Side-chain changes in a nanobody against an archaeal RelE/ParE family toxin

Target, a type II toxin-antitoxin system toxin or one domain of it: MNYEVHLSSNAYSFLKRLEKGYRTRIIGKLEMLSREPYMKDVKKIAGRKESLFRVRVGPYRILYEVLEEKKVILVIKIDKRSRVYR

Starting nanobody: QVQLVESGGGLVQAGGSLRLSCVVSGSTDDYLRMGWYRQAPGKQRELVAAIGVGGRTSYVDSVKGRFTISKDNAKKTVYLQMNSLKPEDTADYFCNLKALSYPGENVWGQGTQVTVSS

The site on the target combined a strand running from Glu4 to Leu7, the loop just before it, and helical residues from Tyr12 to Arg35. Leu7, Leu15, Ile27 and Leu30 offered hydrophobic surface, with charged residues such as Lys16, Arg23, Glu31 and Arg35 nearby. All structures and binding changes described here were predicted by computation, and none was observed in an experiment.

Numbering ran sequentially along each chain, with no antibody scheme. At the start, the binder's CDR1 formed salt bridges from Asp30 to target Lys16 and Arg23, packed Leu32 against target Val5, Leu30 and Glu31, and hydrogen-bonded Arg33 to target Ser34. In CDR2, Val53 rested on target Ile27, Arg56 rested on target Met32, and Ser58 hydrogen-bonded to target Arg35. In CDR3, Lys98 paired with target Glu4, and Leu100 lay against target Leu7, Leu15 and Ile27. Each round changed the parent, meaning the best binder so far.

In round 1, Tyr31Leu + Thr57Ser lowered predicted binding. Binder Tyr31 had only grazed target Ile27, and Thr57 had only grazed target Arg35. The variant could not be placed reliably on the target, and such faint contacts did not explain the loss. The starting design remained the parent.

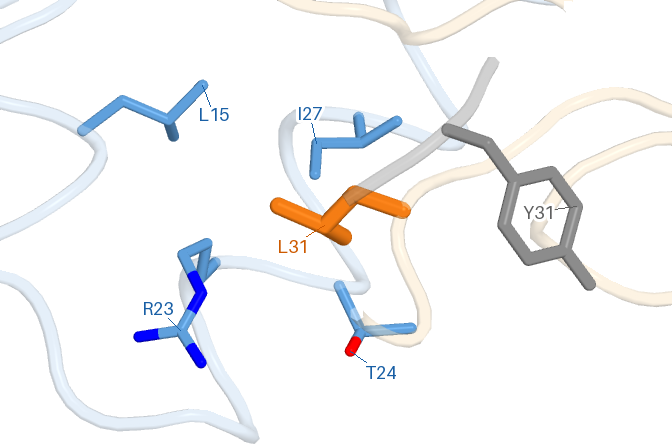
Tyr31Leu overlaid on the parent's pose, with the old side chain gray, the new one orange, and target Leu15, Arg23, Thr24 and Ile27 blue. Dashes in these pictures mark polar contacts in a single prediction; the text follows the consensus of the predictions, so the two can differ.

Following Thr57Ala in round 2, the binder was expected to bind about as tightly as the parent. Alanine brushed target Arg35 just as threonine had, suggesting that the hydroxyl and branch contributed little. The change was not kept.

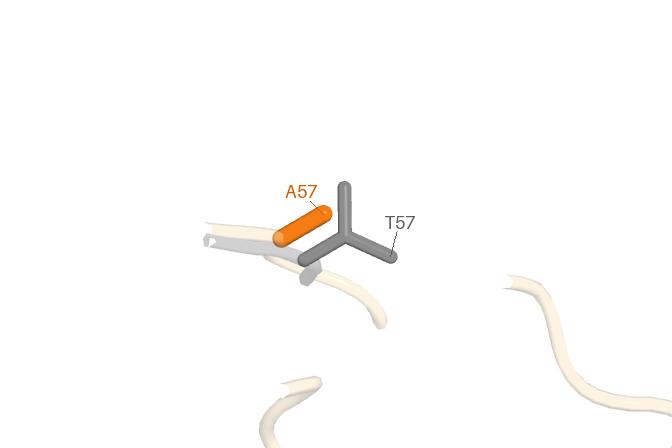
Thr57Ala, with no target residue close enough to be drawn.

Round 3, Leu32Phe, was predicted to be roughly affinity-neutral. Leucine had nestled against target Val5, Leu30 and Glu31, whereas phenylalanine made no lasting contact and the pose shifted. Binder Asp29 now packed against target Tyr12, and Asp30 and Tyr31 made backbone hydrogen bonds to it. Meanwhile, binder Arg33 lost target Ser34, and Leu100 lost target Ile27. The tie seemed to reflect a different arrangement compensating for the lost packing, and the parent stayed.

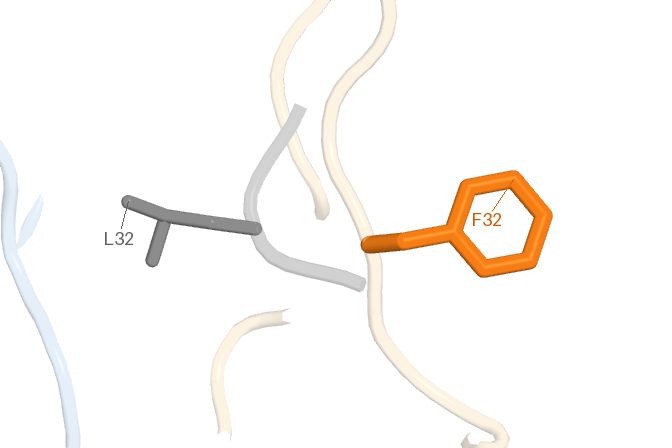
Leu32Phe, with the old binder overlaid on the new pose and no target residue near enough to show.

For round 4, Leu32Ala + Thr57Ile, the takeaway was that predicted binding deteriorated sharply. No dependable pose emerged. Alanine was probably too short to fill leucine's place against target Val5 and Leu30, though the isoleucine near target Arg35 could also have contributed. The pair was dropped.

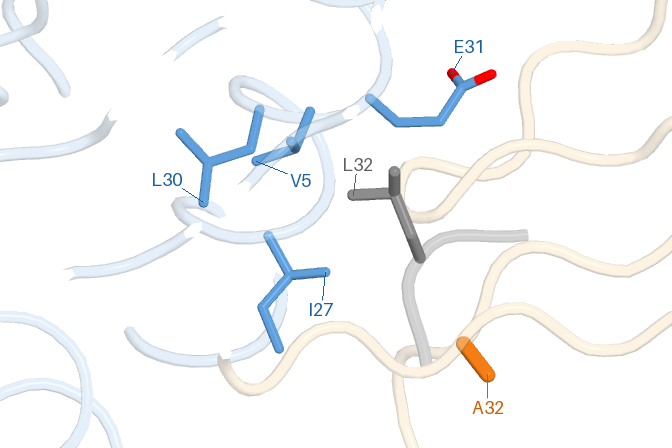
Leu32Ala overlaid on the parent's pose, beside target Val5, Ile27, Leu30 and Glu31.

Under Leu32Lys + Arg56Leu in round 5, computed affinity went down steeply. Lysine put a charge where binder Leu32 had met largely hydrophobic surface. Replacing binder Arg56 removed a positive charge near target Arg35, but also the side chain resting on target Met32. With no trustworthy pose, the effects could not be separated, and neither change was kept.

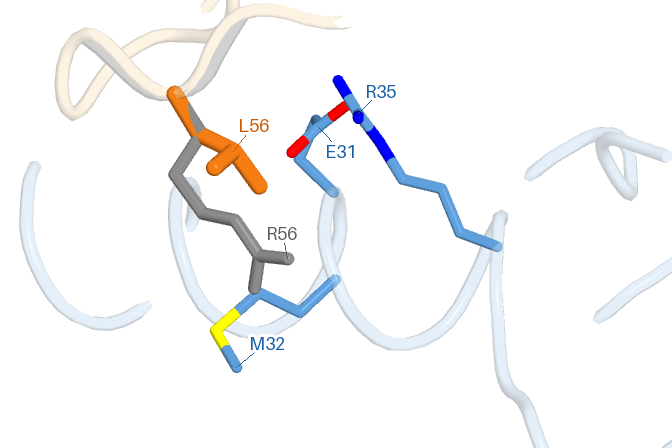
Arg56Leu overlaid on the parent's pose, near target Glu31, Met32 and Arg35.

In round 6, Ser58Arg lowered predicted binding and was discarded. Serine had hydrogen-bonded to target Arg35. The variant's placement was uncertain, but exchanging a small hydrogen-bond partner for a long cation beside another arginine plausibly caused repulsion or crowding.

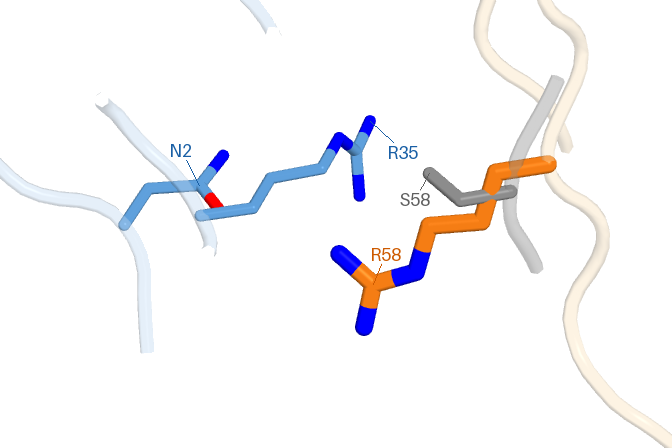
Ser58Arg with target Asn2 and Arg35.

Following Leu32Gln + Arg33Leu in round 7, the binder was expected to bind far less tightly. Glutamine brought a polar amide to the patch around target Val5 and Leu30, while leucine could not reproduce the hydrogen bond from binder Arg33 to target Ser34. The model found no convincing pose, and the parent stood.

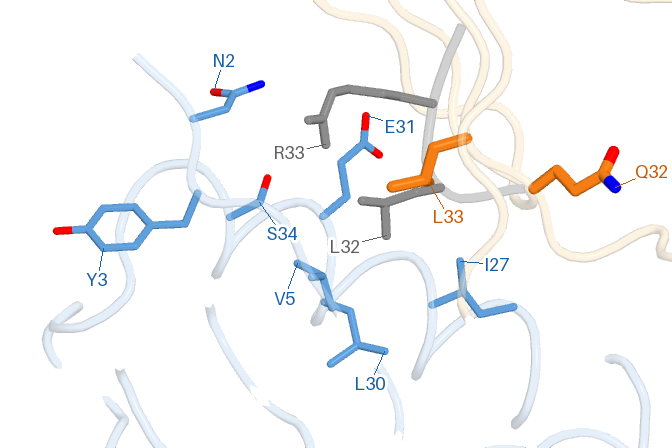
Leu32Gln + Arg33Leu amid target Asn2, Tyr3, Val5, Ile27, Leu30, Glu31 and Ser34.

Round 8, Leu32Gln alone, was predicted to be strongly affinity-reducing. Again the binder had no reliable placement. This change was therefore enough for a loss like that of round 7, leaving the effect of Arg33Leu unknown. Glutamine is close to leucine in size, so its polarity against target Val5 and Leu30 was the likely problem. Leu32 was retained.

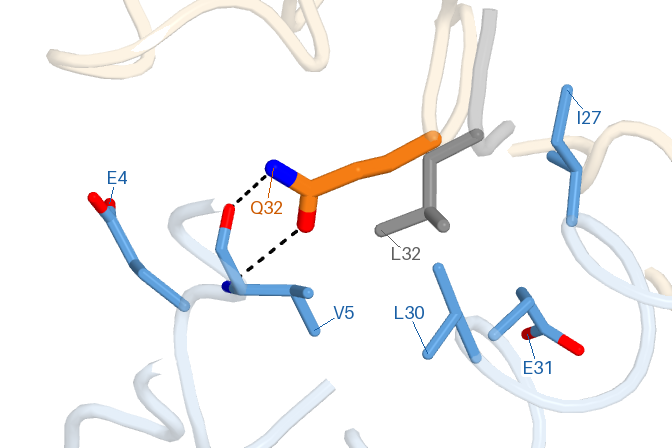
Leu32Gln with target Glu4, Val5, Ile27, Leu30 and Glu31.

For round 9, Pro103Ile + Gly104Gln, the takeaway was that predicted binding improved. Binder Pro103 had made no lasting contact, and Gly104 had only skimmed target Val5 and His6. Now Ile103 packed against target His6, and Gln104 hydrogen-bonded to the backbone of target Val5. Binder Tyr102 also gained a backbone-to-backbone hydrogen bond with target Leu7, although the salt bridge from binder Lys98 to target Glu4 disappeared. A strand edge offers unpaired backbone groups, and together the changes appeared to let CDR3 use them. This variant became the parent.

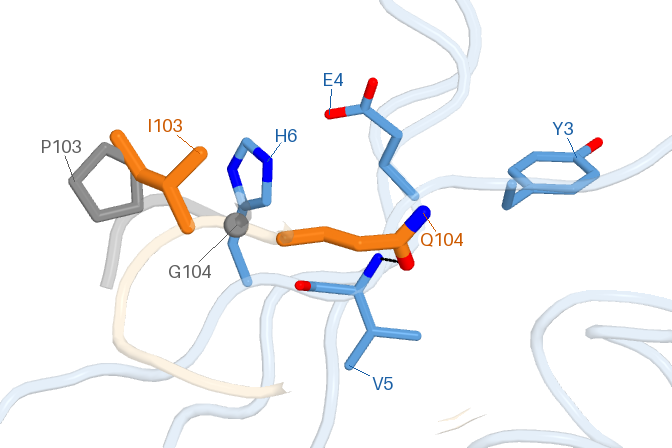
Pro103Ile + Gly104Gln along target Tyr3, Glu4, Val5 and His6.

Under Gly52Trp + Tyr102Phe in round 10, computed affinity fell a long way. Binder Gly52 had lain just within reach of target Glu31 and Arg35, perhaps leaving too little room for tryptophan. Binder Tyr102 had packed against target Ser8, Ser9 and Tyr12, and phenylalanine kept its ring while removing the hydroxyl. Crowding at position 52 seemed the likelier cause, but no credible pose was available to support this. Both changes were dropped.

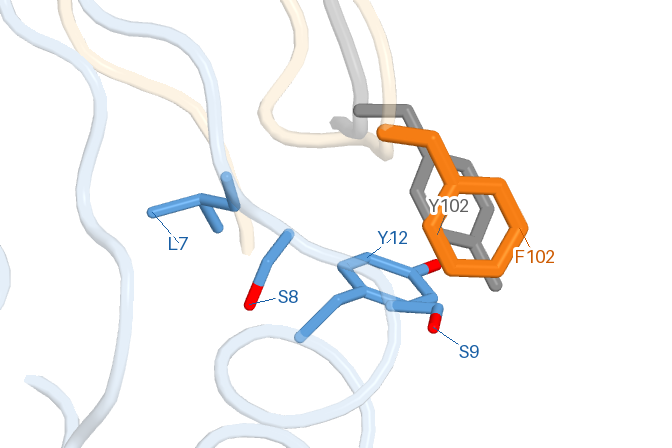
Tyr102Phe beside target Leu7, Ser8, Ser9 and Tyr12.

In round 11, Ser101Gly raised predicted binding. Serine had only brushed target Leu7 and Tyr12, whereas glycine formed a backbone-to-backbone hydrogen bond with target Leu7. Having no side chain probably let the loop approach the strand more closely or adopt the angles needed for pairing. Gly101 was carried forward.

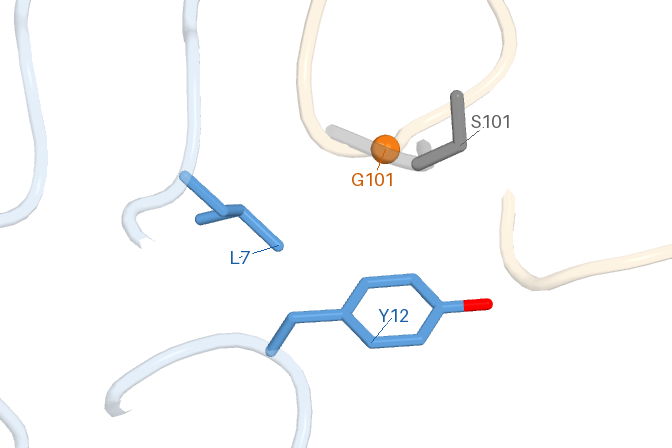
Ser101Gly with target Leu7 and Tyr12.

Following Ala50Glu + Gly54Ala in round 12, the binder was expected to bind more tightly. Neither original residue had held a contact. Binder Glu50 now formed a salt bridge with target Arg35, while Ala54 lightly touched target Gly28. The charge pair was the more obvious explanation, though neither change was tested alone. Both entered the parent.

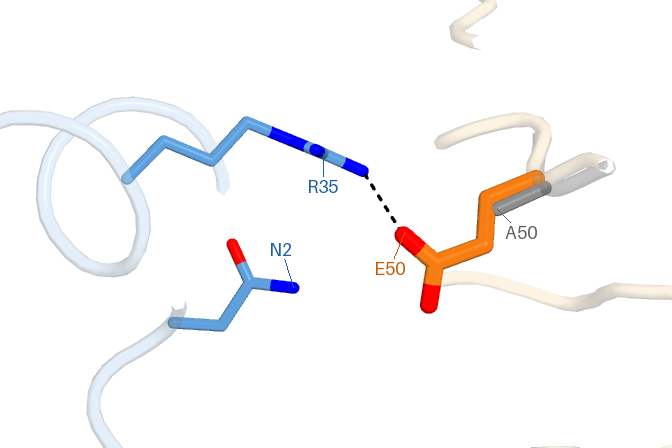
Ala50Glu with target Asn2 and Arg35.

Round 13, Asp29Ser + Arg56Asn, was predicted to be about affinity-neutral. Binder position 29 had no lasting contact before or after. Asparagine removed the like charge that binder Arg56 had held near target Arg35, but only grazed that residue and target Glu31. The repulsion apparently cost little in this setting, and the parent was unchanged.

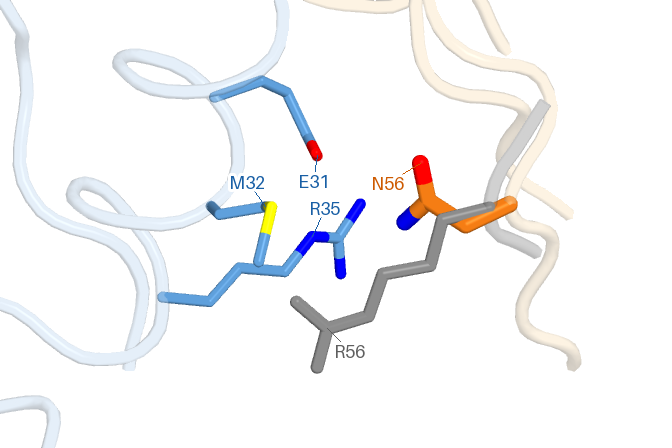
Arg56Asn near target Glu31, Met32 and Arg35.

For round 14, Leu32Tyr + Gly52Pro, the takeaway was that predicted binding deteriorated badly. Tyrosine put a bulky ring at the spot against target Val5, Leu30 and Glu31 that phenylalanine had already failed to occupy. Proline constrained the backbone where binder Gly52 had skimmed target Glu31. Either could have accounted for the lack of a dependable pose, and neither was kept.

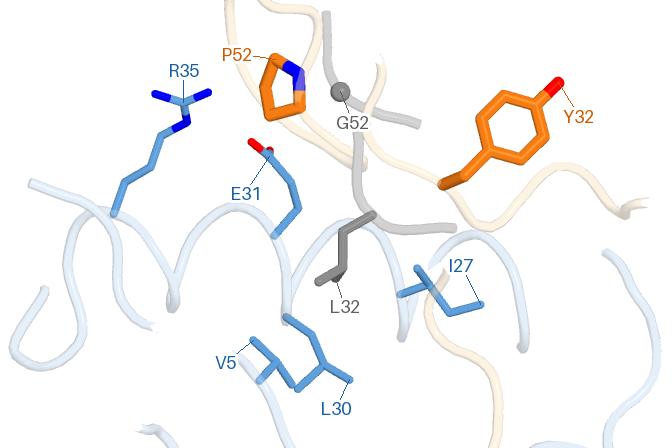
Leu32Tyr + Gly52Pro overlaid on the parent's pose, with target Val5, Ile27, Leu30, Glu31 and Arg35.

Under Gly101Ser + Ile103Arg + Gln104Gly in round 15, computed affinity dropped markedly. Binder Ser101 lacked glycine's backbone bond to target Leu7. Arg103 traded packing on target His6 for a backbone hydrogen bond to it, and Gly104 gave up glutamine's packing on target Glu4 and bond to target Val5. Elsewhere, binder Tyr102 lost its bond to target Leu7, Leu100 left target Val5, and Arg33 stopped packing on target Glu31. Much of the strand pairing had come undone, which likely explained the decline. The parent stayed.

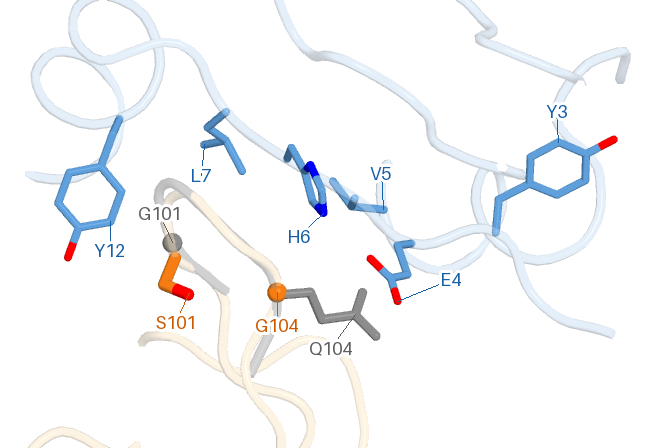
Gly101Ser + Gln104Gly along target Tyr3, Glu4, Val5, His6, Leu7 and Tyr12.

In round 16, Leu32Arg + Gly101Leu + Tyr102His greatly lowered predicted binding and was set aside. Arginine introduced a charge near target Val5 and Leu30, leucine added bulk where binder Gly101 had paired with target Leu7, and histidine replaced the ring lying on target Ser8, Ser9 and Tyr12. The pose was unreliable. Earlier rounds cast suspicion on the first two changes, but none was isolated.

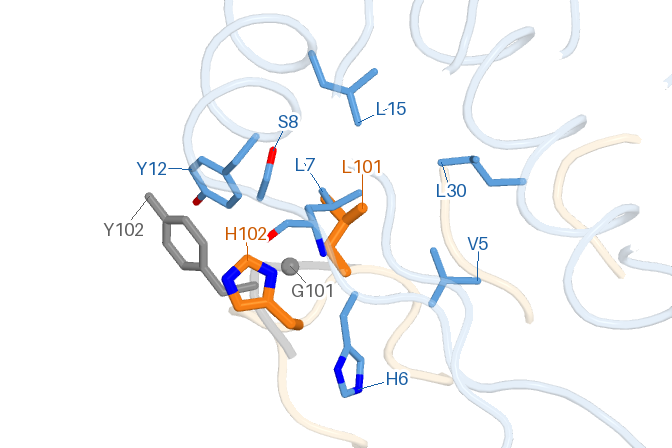
Gly101Leu + Tyr102His overlaid on the parent's pose, with target Val5, His6, Leu7, Ser8, Tyr12, Leu15 and Leu30.

Following Asp30Tyr + Ile103Leu in round 17, the binder was expected to bind much less tightly. Binder Tyr30 lay against target Lys16 and Arg23, but without aspartate's salt bridges or its packing on target Ile27. Leu103 did not keep isoleucine's contact with target His6, and binder Tyr102 lost its backbone bond to target Leu7. Isoleucine's beta branch favors extended backbone, which may have mattered beside the strand. Both loops had lost contacts, so the cause stayed ambiguous, and the pair was rejected.

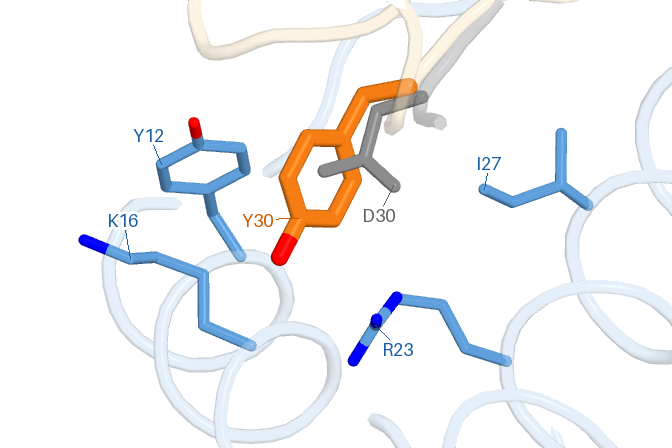
Asp30Tyr with target Tyr12, Lys16, Arg23 and Ile27.

Round 18, Asp29Glu + Gly52Phe, was predicted to be heavily affinity-reducing. Binder position 29 stayed out of steady contact. Phe52 packed against target Glu31, which glycine had only skimmed, and binder Arg56 gained a salt bridge to the same residue. However, binder Arg33 lost its packing on target Glu31 and its hydrogen bond to target Ser34, and moved away from target Arg35. The ring seemed to have displaced Arg33 at a cost the new contacts did not repay. The parent was retained.

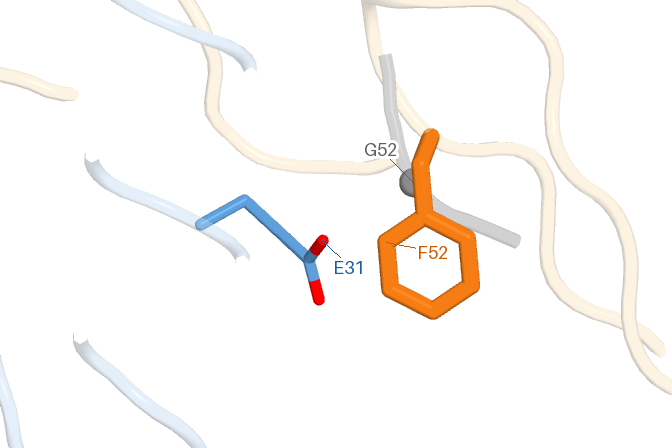
Gly52Phe with target Glu31.

For round 19, Asp29Ile + Asp30Leu + Tyr102Pro, the takeaway was that predicted binding improved. Binder Leu30 gave up aspartate's salt bridges to target Lys16 and Arg23 and instead packed against target Tyr12, Leu15, Lys16 and Ile27. Ile29 newly brushed target Tyr12, and binder Val53 gained packing on target Thr24. Pro102 only grazed target His6 and Leu7, losing tyrosine's backbone bond and ring contacts. Hydrophobic burial at position 30 plausibly outweighed these losses, since leucine reached target Leu15 and Ile27 where tyrosine had not. No change could be credited alone, and all three were kept.

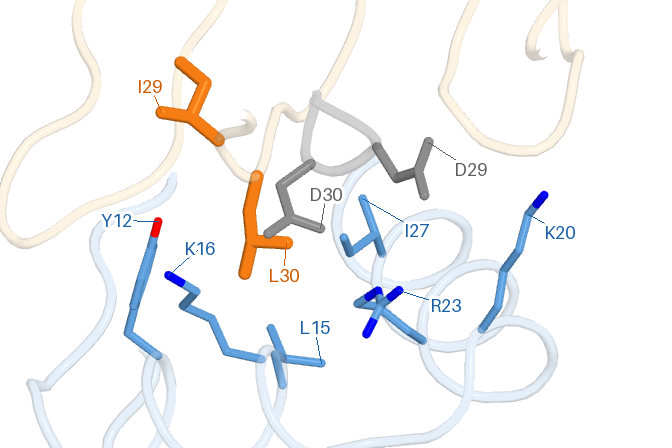
Asp29Ile + Asp30Leu with target Tyr12, Leu15, Lys16, Lys20, Arg23 and Ile27.

That variant was the best design overall, with a confidently modelled interface and far better predicted binding than the start. It carried Asp29Ile + Asp30Leu + Ala50Glu + Gly54Ala + Ser101Gly + Tyr102Pro + Pro103Ile + Gly104Gln.

Its sequence: QVQLVESGGGLVQAGGSLRLSCVVSGSTILYLRMGWYRQAPGKQRELVAEIGVAGRTSYVDSVKGRFTISKDNAKKTVYLQMNSLKPEDTADYFCNLKALGPIQENVWGQGTQVTVSS

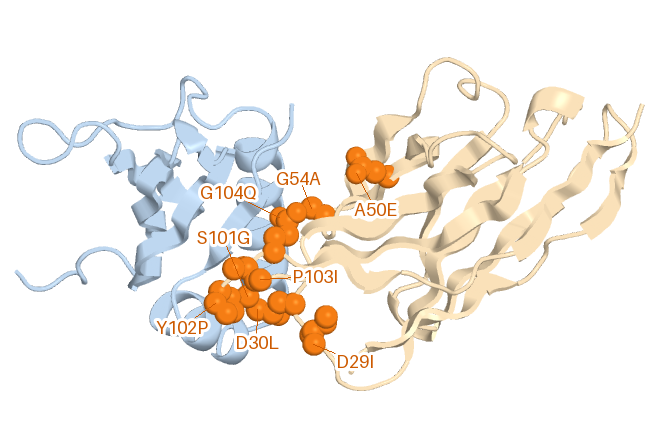
The whole final complex, with the target pale blue, the binder pale orange, and side chains that differ from the start as orange spheres.

The predictions favored a binder that covered this target's hydrophobic surface with medium-sized aliphatic side chains. Binder Leu32 against target Val5 and Leu30 had the clearest support, joined by Leu30 on the helical surface around target Leu15 and Ile27, Val53 on target Thr24 and Ile27, and Leu100 on target Val5, Leu7 and Ile27. Along the target's strand, they favored Gly101 for backbone pairing with target Leu7, Ile103 for packing on target His6, and Gln104 for hydrogen bonding to the backbone of target Val5. At the polar margin, they favored an acid at binder position 50 facing target Arg35, and Arg33 pairing with target Glu31 and Ser34.

The predictions argued against a polar side chain at binder position 32, a side chain at 101 and arginine at 58. Small or charged residues at 32, and rings or proline at 52, also fared badly, although only in combination with other changes. The starting salt bridges to target Glu4, Lys16 and Arg23 could be given up when new packing or backbone bonds took their place.